# A nanobody against a Fervidicoccus fontis DUF1610 protein

The target was the DUF1610 domain-containing protein from Fervidicoccus fontis.

Target sequence: MQSSNVASKLSVHNTVKTRTCTSCGKTVSPEEKPTIFLCPNCGQVEIVRCSKCKKQGVKYKCPVCGFEGP

Starting nanobody (both chains numbered sequentially): QVQLVESGGGSVQAGGSLRLSCAASGSISFIYSMGWYRQAPGKQRELVAAINYNGYPVYADFVKGRFTISRDNAKNTVYLQMNSLKPEDTAVYYCKAVVLYNGTLYDYYHYWGQGTQVTVSS

Predicted complex (target, then binder):
Amino acid sequence: MQSSNVASKLSVHNTVKTRTCTSCGKTVSPEEKPTIFLCPNCGQVEIVRCSKCKKQGVKYKCPVCGFEGP
Amino acid sequence: QVQLVESGGGSVQAGGSLRLSCAASGSISFIYSMGWYRQAPGKQRELVAAINYNGYPVYADFVKGRFTISRDNAKNTVYLQMNSLKPEDTAVYYCKAVVLYNGTLYDYYHYWGQGTQVTVSS
């Protein structure tokens, strides 16, 4: 249903708060182009990967279910 | 746009069973995952169980095989069968859904129910 399309875009932007890297805990700016996705195991929380942790291969741990990746 | 309605809570003696239900309604596109959380007074809200779109469940360690989560996609409903209940399971239980719109993982919303009380007496 297309009636919620504007609300969906606004909700994505409206829910954008200061994000922190799931691995290192540092604040991630939008300019760093972090990788953001739902936990592939539980689907209940965002995983945020800053560029530094991605480059260094630092693992993340889901704060909800404990799943580790990449 | 999405409302979650929980039911099935109540009081039971230790060793008893309860079955929680959570029905989603409203402008539902695709429910990516549904889960149950609980919060006892003075404690942080914690995951109990979750089930994603492919149907495989995830459980917190304290569940230890006592609870079973299941999902009926035709009814947009998730269930939590709770067996062998203990007094430490006393908490408000919350349903949570993650819903995708427009077929993308970048256009998603989190919805919470109002909670249902579970009380387990010794």

All structures and binding outcomes here were predicted by computation, and none was measured.

## The CDRs against the target's strands and loop

Our first candidate swapped N to R at binder position 52 and Y to F at position 108. Carrying both, the nanobody was predicted to bind far better than the starting design. In CDR2, N52 had only grazed target P40 and N41, whereas the longer R52 hydrogen-bonded to the P40 backbone. In CDR3, F108 gave up the tyrosine's hydrogen bond to target E46, kept its packing against L38 and E46, and added F37. The pose also shifted, and binder V98 met target Q44. Either swap could have been responsible, and together they became the baseline.

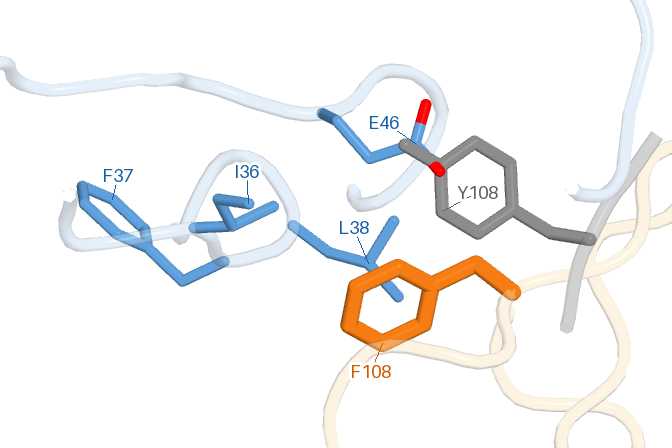
Y to F at position 108 near target I36, F37, L38 and E46, with the old side chain gray, the new one orange and target residues blue. These views use one predicted model apiece and draw its polar contacts as dashes; the description keeps to bonds found in a majority of the models.

Next came S to F at position 33 with Y to F at position 106, a candidate that fell far short of the baseline in predicted binding. No reliable pose emerged. In CDR1, little S33 had nestled against target G43, hydrogen-bonding to its backbone and to Q44, while Y106 in CDR3 had rested on target I36. A phenyl ring at 33 could not make those bonds and may not have fitted, though the other swap clouded the verdict.

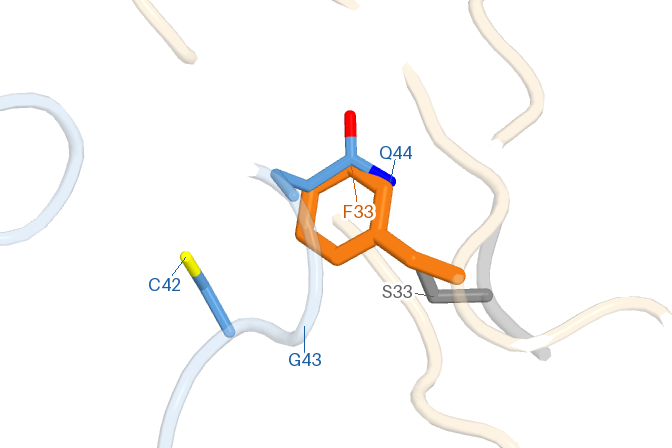
S to F at position 33, overlaid on the earlier pose near target C42, G43 and Q44.

Judged against the baseline, Y to E at position 106 greatly diminished predicted binding. The model could not place this binder with confidence. Trading the ring on target I36 for a carboxylate presumably cost useful hydrophobic contact, at least with the rest of CDR3 as it then stood.

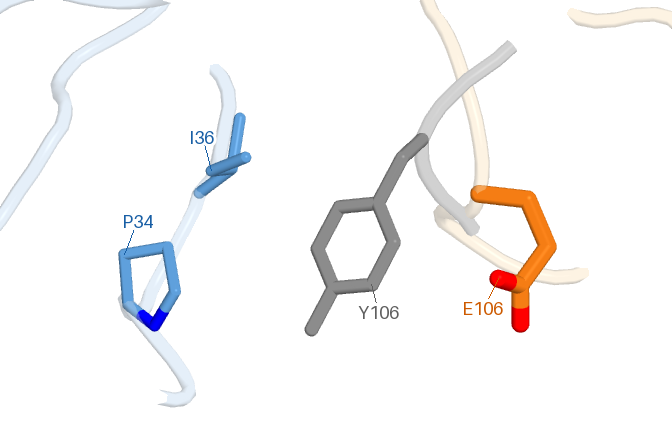
Y to E at position 106, overlaid on the earlier pose near target P34 and I36.

What about F to R at position 108? The prediction was a roughly neutral change, so we kept the phenylalanine. In a shifted pose, the arginine still lay along target L38 and E46 and formed a salt bridge with E46, while binder R52 picked up target C42. But R108 lost F37 and came close to the positive charge of target R19. Those gains and costs may have cancelled.

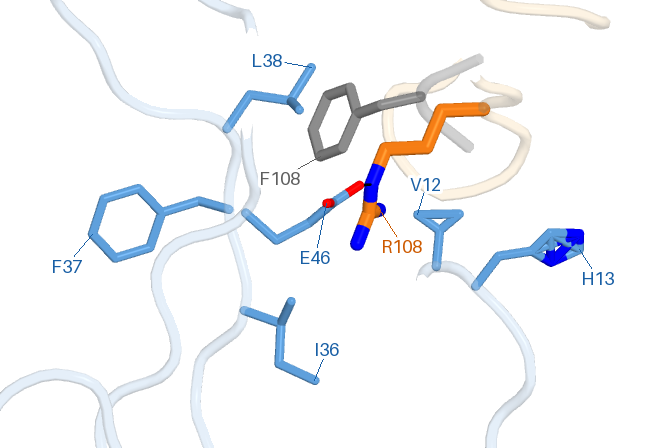
F to R at position 108, with target residues including F37, L38 and E46.

## Around target Q44

The following candidate made three CDR3 swaps: K to W at position 96, F to L at 108 and H to F at 110. For predicted binding, the combination was very harmful, and it gave no dependable pose. K96 had hydrogen-bonded to the backbone of target Q44, F108 had covered F37, L38 and E46, and H110 had only brushed Q44, V45 and E46. Bulk at 96 or the missing ring at 108 could have done the damage, but we could not separate the swaps.

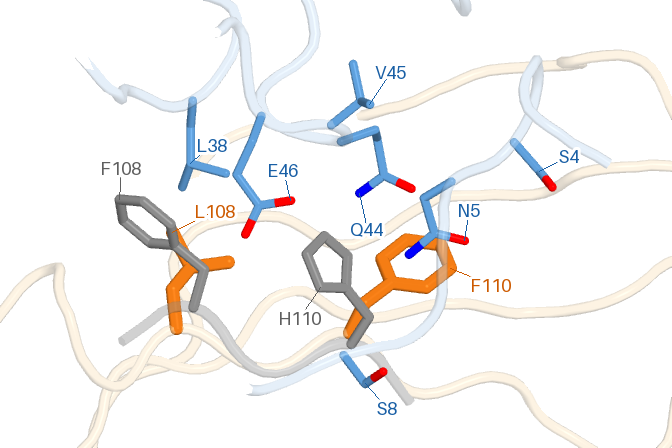
F to L at position 108 and H to F at 110, overlaid on the earlier pose near target L38, Q44, V45 and E46.

Swapping A to L at position 50 and K to N at 96 sharply reduced predicted affinity. The placement of the binder was again uncertain. Both original residues had touched target Q44, A50 by packing from CDR2 and K96 through its backbone hydrogen bond. Leucine may have crowded the glutamine, and asparagine may have been too short to stand in for lysine.

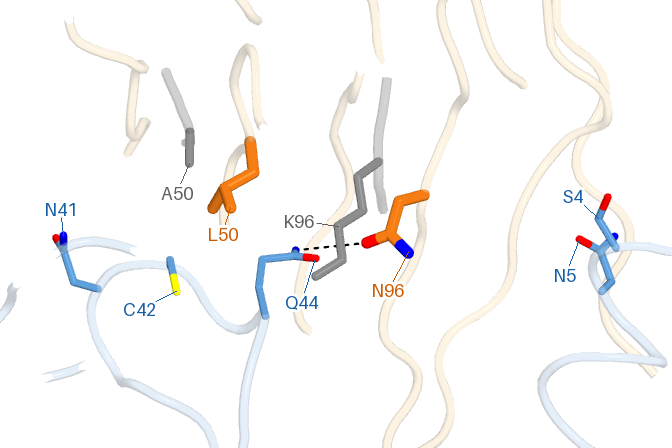
A to L at position 50 and K to N at 96, with target N41, C42 and Q44.

With R to E at position 52 and Y to F at 109, the binder was expected to bind much worse than the baseline. It had no trustworthy pose. Y109 in CDR3 had made no lasting contact with the target, so suspicion fell on position 52. Arginine can donate a hydrogen bond to a backbone carbonyl like that of target P40, and a charged glutamate cannot.

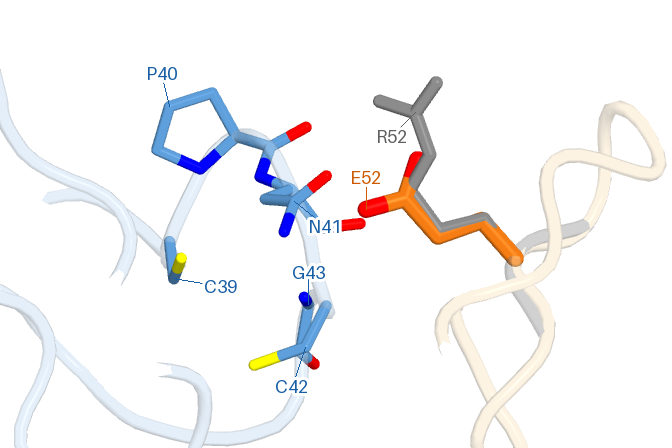
R to E at position 52, overlaid on the earlier pose beside target C39 through G43.

Then came Y to E at position 106, Y to E at 109 and H to F at 110. This candidate outperformed the baseline in predicted binding and replaced it. Where histidine had made only glancing contact, F110 settled against target L38, Q44 and V45. Position 106 moved from target I36 to F37, and 109 still had no stable partner. As the pose shifted, binder Y32 gained packing and a backbone hydrogen bond with target P40, and R52 packed against N41. Binder Y37, L47 and V58 lost contacts with target V64, C65 and N41, respectively.

Notice that E106 had fared badly alone, and F110 in different company. The new hydrophobic packing at 110 was a plausible source of the gain, but the result belonged to the combination.

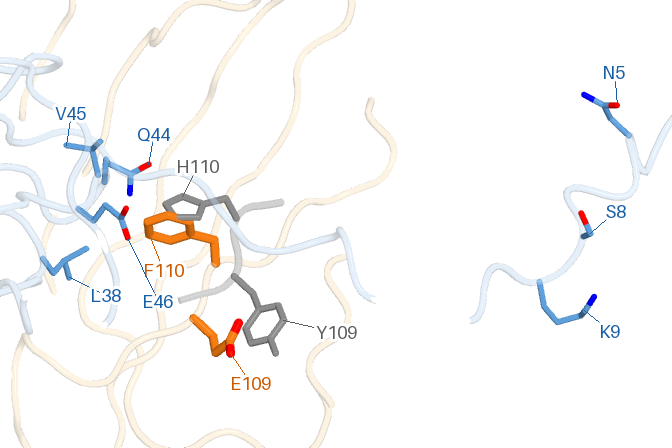
H to F at position 110 and Y to E at 109, with target residues including L38, Q44 and V45.

Against this new baseline, S to K at position 33 left predicted binding far weaker. No convincing pose was found. This time the serine was changed alone, so the loss could be assigned to it. As with phenylalanine, the likely trouble was a large side chain where a small hydroxyl had fitted against target G43 and Q44.

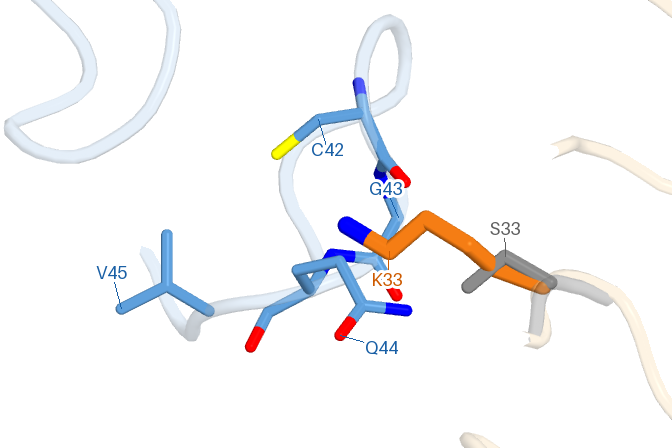
S to K at position 33, overlaid on the earlier pose near target C42, G43, Q44 and V45.

For K to Q at position 96, the computed verdict was a setback. Glutamine still hydrogen-bonded to target Q44, but the lysine's bond to the backbone was gone, and binder Y37 and V98 stopped packing against Q44. Lysine's reach and charge probably suited that backbone better, which would also fit the candidates with tryptophan and asparagine here.

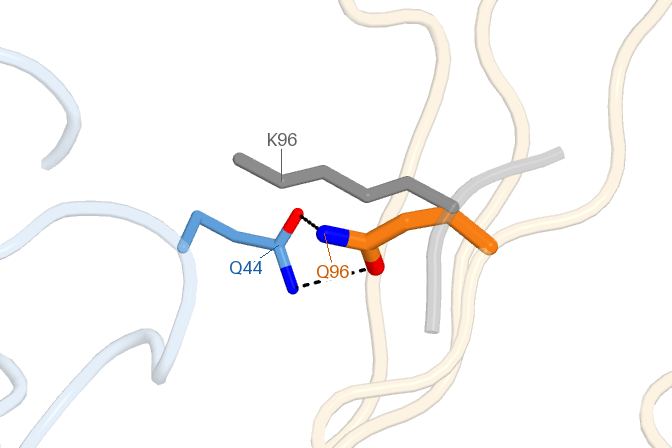
K to Q at position 96, with target Q44.

Swapping F to D at position 110 was harmful to predicted binding. The ring had covered target L38, Q44 and V45, whereas aspartate held no consistent contact, and binder V98 also lost Q44. A short, charged side chain was evidently a poor match for this largely nonpolar patch.

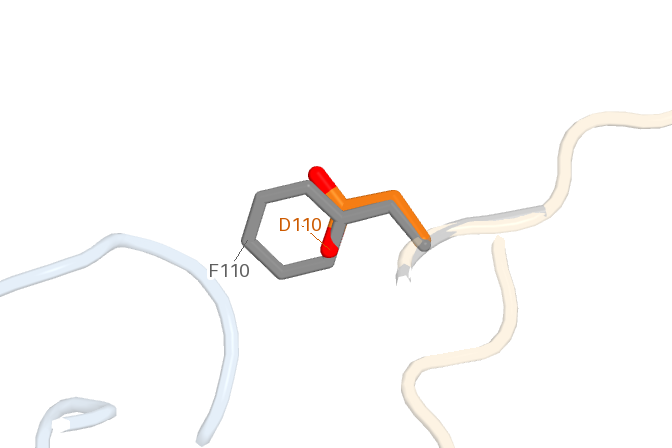
F to D at position 110, with the old binder overlaid on the new pose and no target residue close enough to draw.

## Facing target P40 and E46

Another candidate combined R to Y at position 52, E to D at 106 and F to Y at 108. These swaps greatly reduced predicted affinity. Yet Y52 looked well connected, hydrogen-bonding to the backbone of target P40, N41 and G43 and packing along N41 to G43. Y108 regained the hydrogen bond to E46, and binder Y37 recovered target V64. The costs lay elsewhere in the shifted pose: both 106 and 108 let go of target F37, and binder Y32 lost P40 and G43. Extra hydrogen bonds apparently did not make up for those losses.

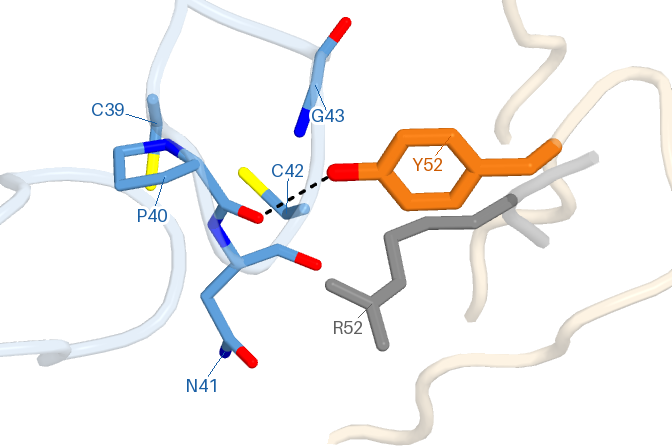
R to Y at position 52, beside target C39 through G43.

Carrying R to Q at position 52, L to F at 100 and F to L at 108, the nanobody was predicted to bind far worse than the baseline. Its pose could not be pinned down. The swaps removed the arginine on target P40 and N41 and the ring on F37, L38 and E46, while enlarging a CDR3 residue that had just skimmed L38. Any of them might have mattered.

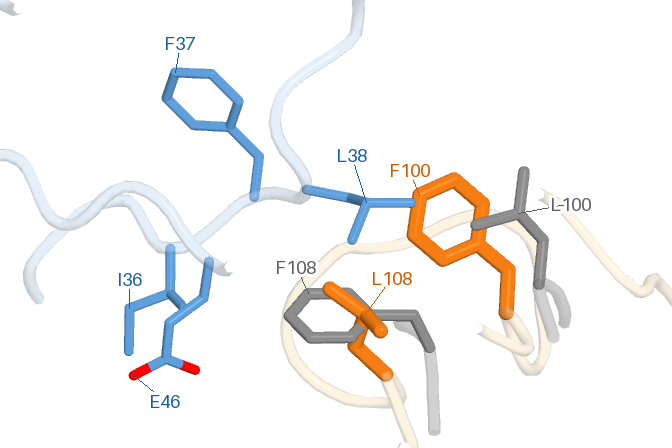
F to L at position 108 and L to F at 100, overlaid on the earlier pose near target I36, F37, L38 and E46.

A candidate with only F to E at position 108 trailed the baseline badly in modelled binding. It too lacked a credible pose. Glutamate would have put a negative charge beside target E46 and offered little to hydrophobic F37 and L38. Repulsion seemed a reasonable explanation, since positively charged arginine had been tolerated here in an earlier baseline.

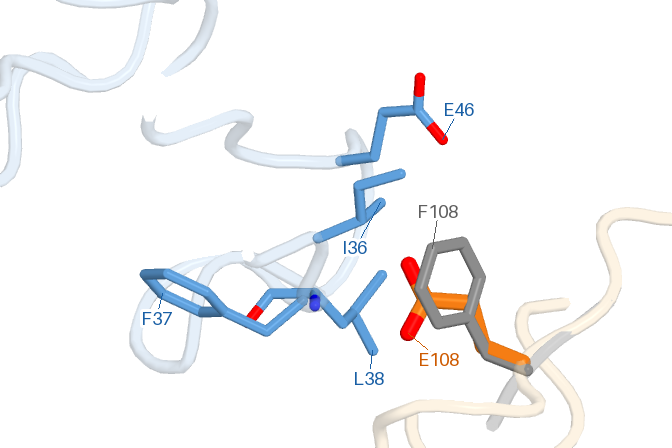
F to E at position 108, overlaid on the earlier pose near target I36, F37, L38 and E46.

## Beside target C42 and L38

Compared with the baseline, V to A at position 58 diminished predicted binding. This CDR2 valine had been packing against target C42, which alanine could scarcely reach. The lost methyl groups probably left that small hydrophobic contact underfilled.

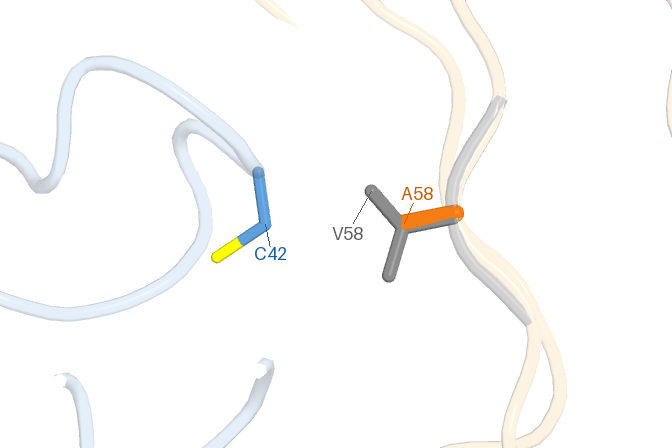
V to A at position 58, with the old binder overlaid on the new pose near target C42.

For V to A at position 98, in CDR3, the prediction was an improvement, and this candidate became the baseline. Valine had packed against target L38 and Q44, and alanine kept only L38. Meanwhile, binder S33 gained a hydrogen bond to the backbone of target C42. The smaller side chain may have let the target's loop settle more snugly against CDR1.

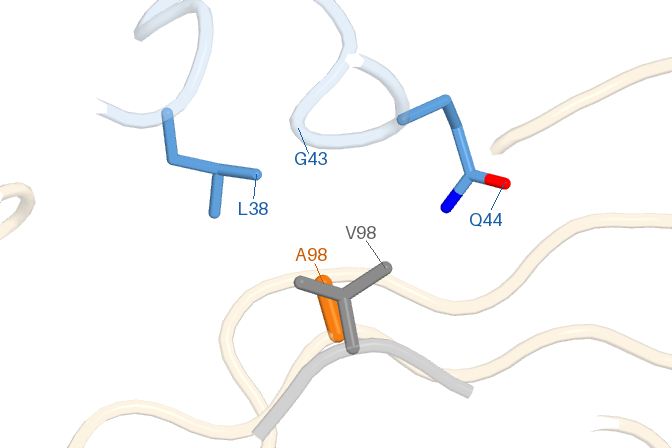
V to A at position 98, with target L38, G43 and Q44.

We then had A to R at position 98, F to T at 108 and F to G at 110. Together they were severely harmful to predicted binding, and no pose could be trusted. All three original residues had packed against target L38, with F108 by now also reaching I36. Removing both rings while adding a long, charged side chain probably dismantled that hydrophobic cluster.

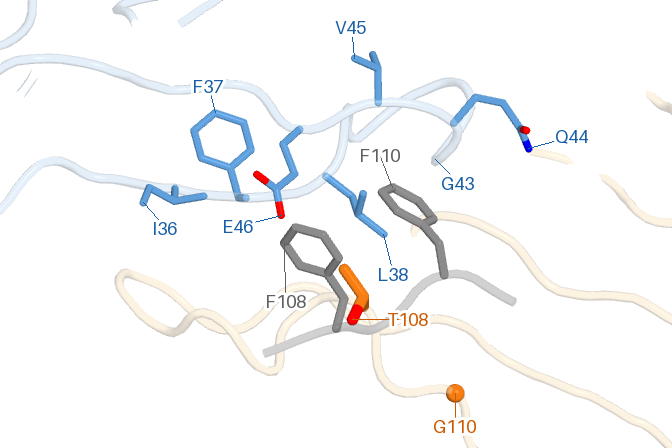
F to T at position 108 and F to G at 110, with target residues including I36, F37, L38, Q44 and V45.

## The whole interface

The best design was the candidate that introduced A98. It carried N to R at 52, V to A at 98, Y to E at 106 and 109, Y to F at 108, and H to F at 110. It was predicted to bind far better than the start, with moderate confidence in the modelled interface.

Final sequence: QVQLVESGGGSVQAGGSLRLSCAASGSISFIYSMGWYRQAPGKQRELVAAIRYNGYPVYADFVKGRFTISRDNAKNTVYLQMNSLKPEDTAVYYCKAAVLYNGTLEDFEFYWGQGTQVTVSS

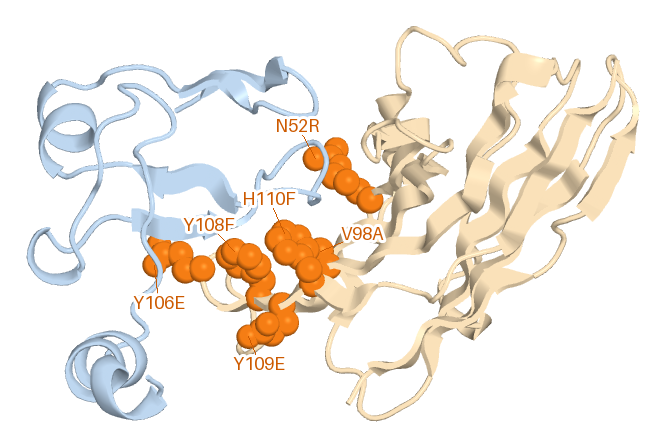
The final complex, with the target pale blue, the binder pale orange and side chains changed from the start as orange spheres.

So what did this target want? The predictions favored hydrophobic cover for target L38 and its neighbors, supplied by binder F108 and F110, with a small alanine at 98. Binder L105 also packed there and made a backbone-to-backbone hydrogen bond with L38. Along the target's P40 to Q44 loop, they favored well-placed hydrogen-bond donors: a small serine at 33, a long lysine at 96 and arginine at 52, though 52 was never changed alone. Binder Y32 held target P40, Y37 and A50 met Q44, and valine at 58 had enough bulk to reach C42.

The predictions argued against large side chains at 33, acids at 108 or 110, replacing lysine 96 with a shorter neutral residue, and trimming valine 58. Glutamate at 106 was favored only alongside the swaps at 109 and 110, so it is best treated as part of that set.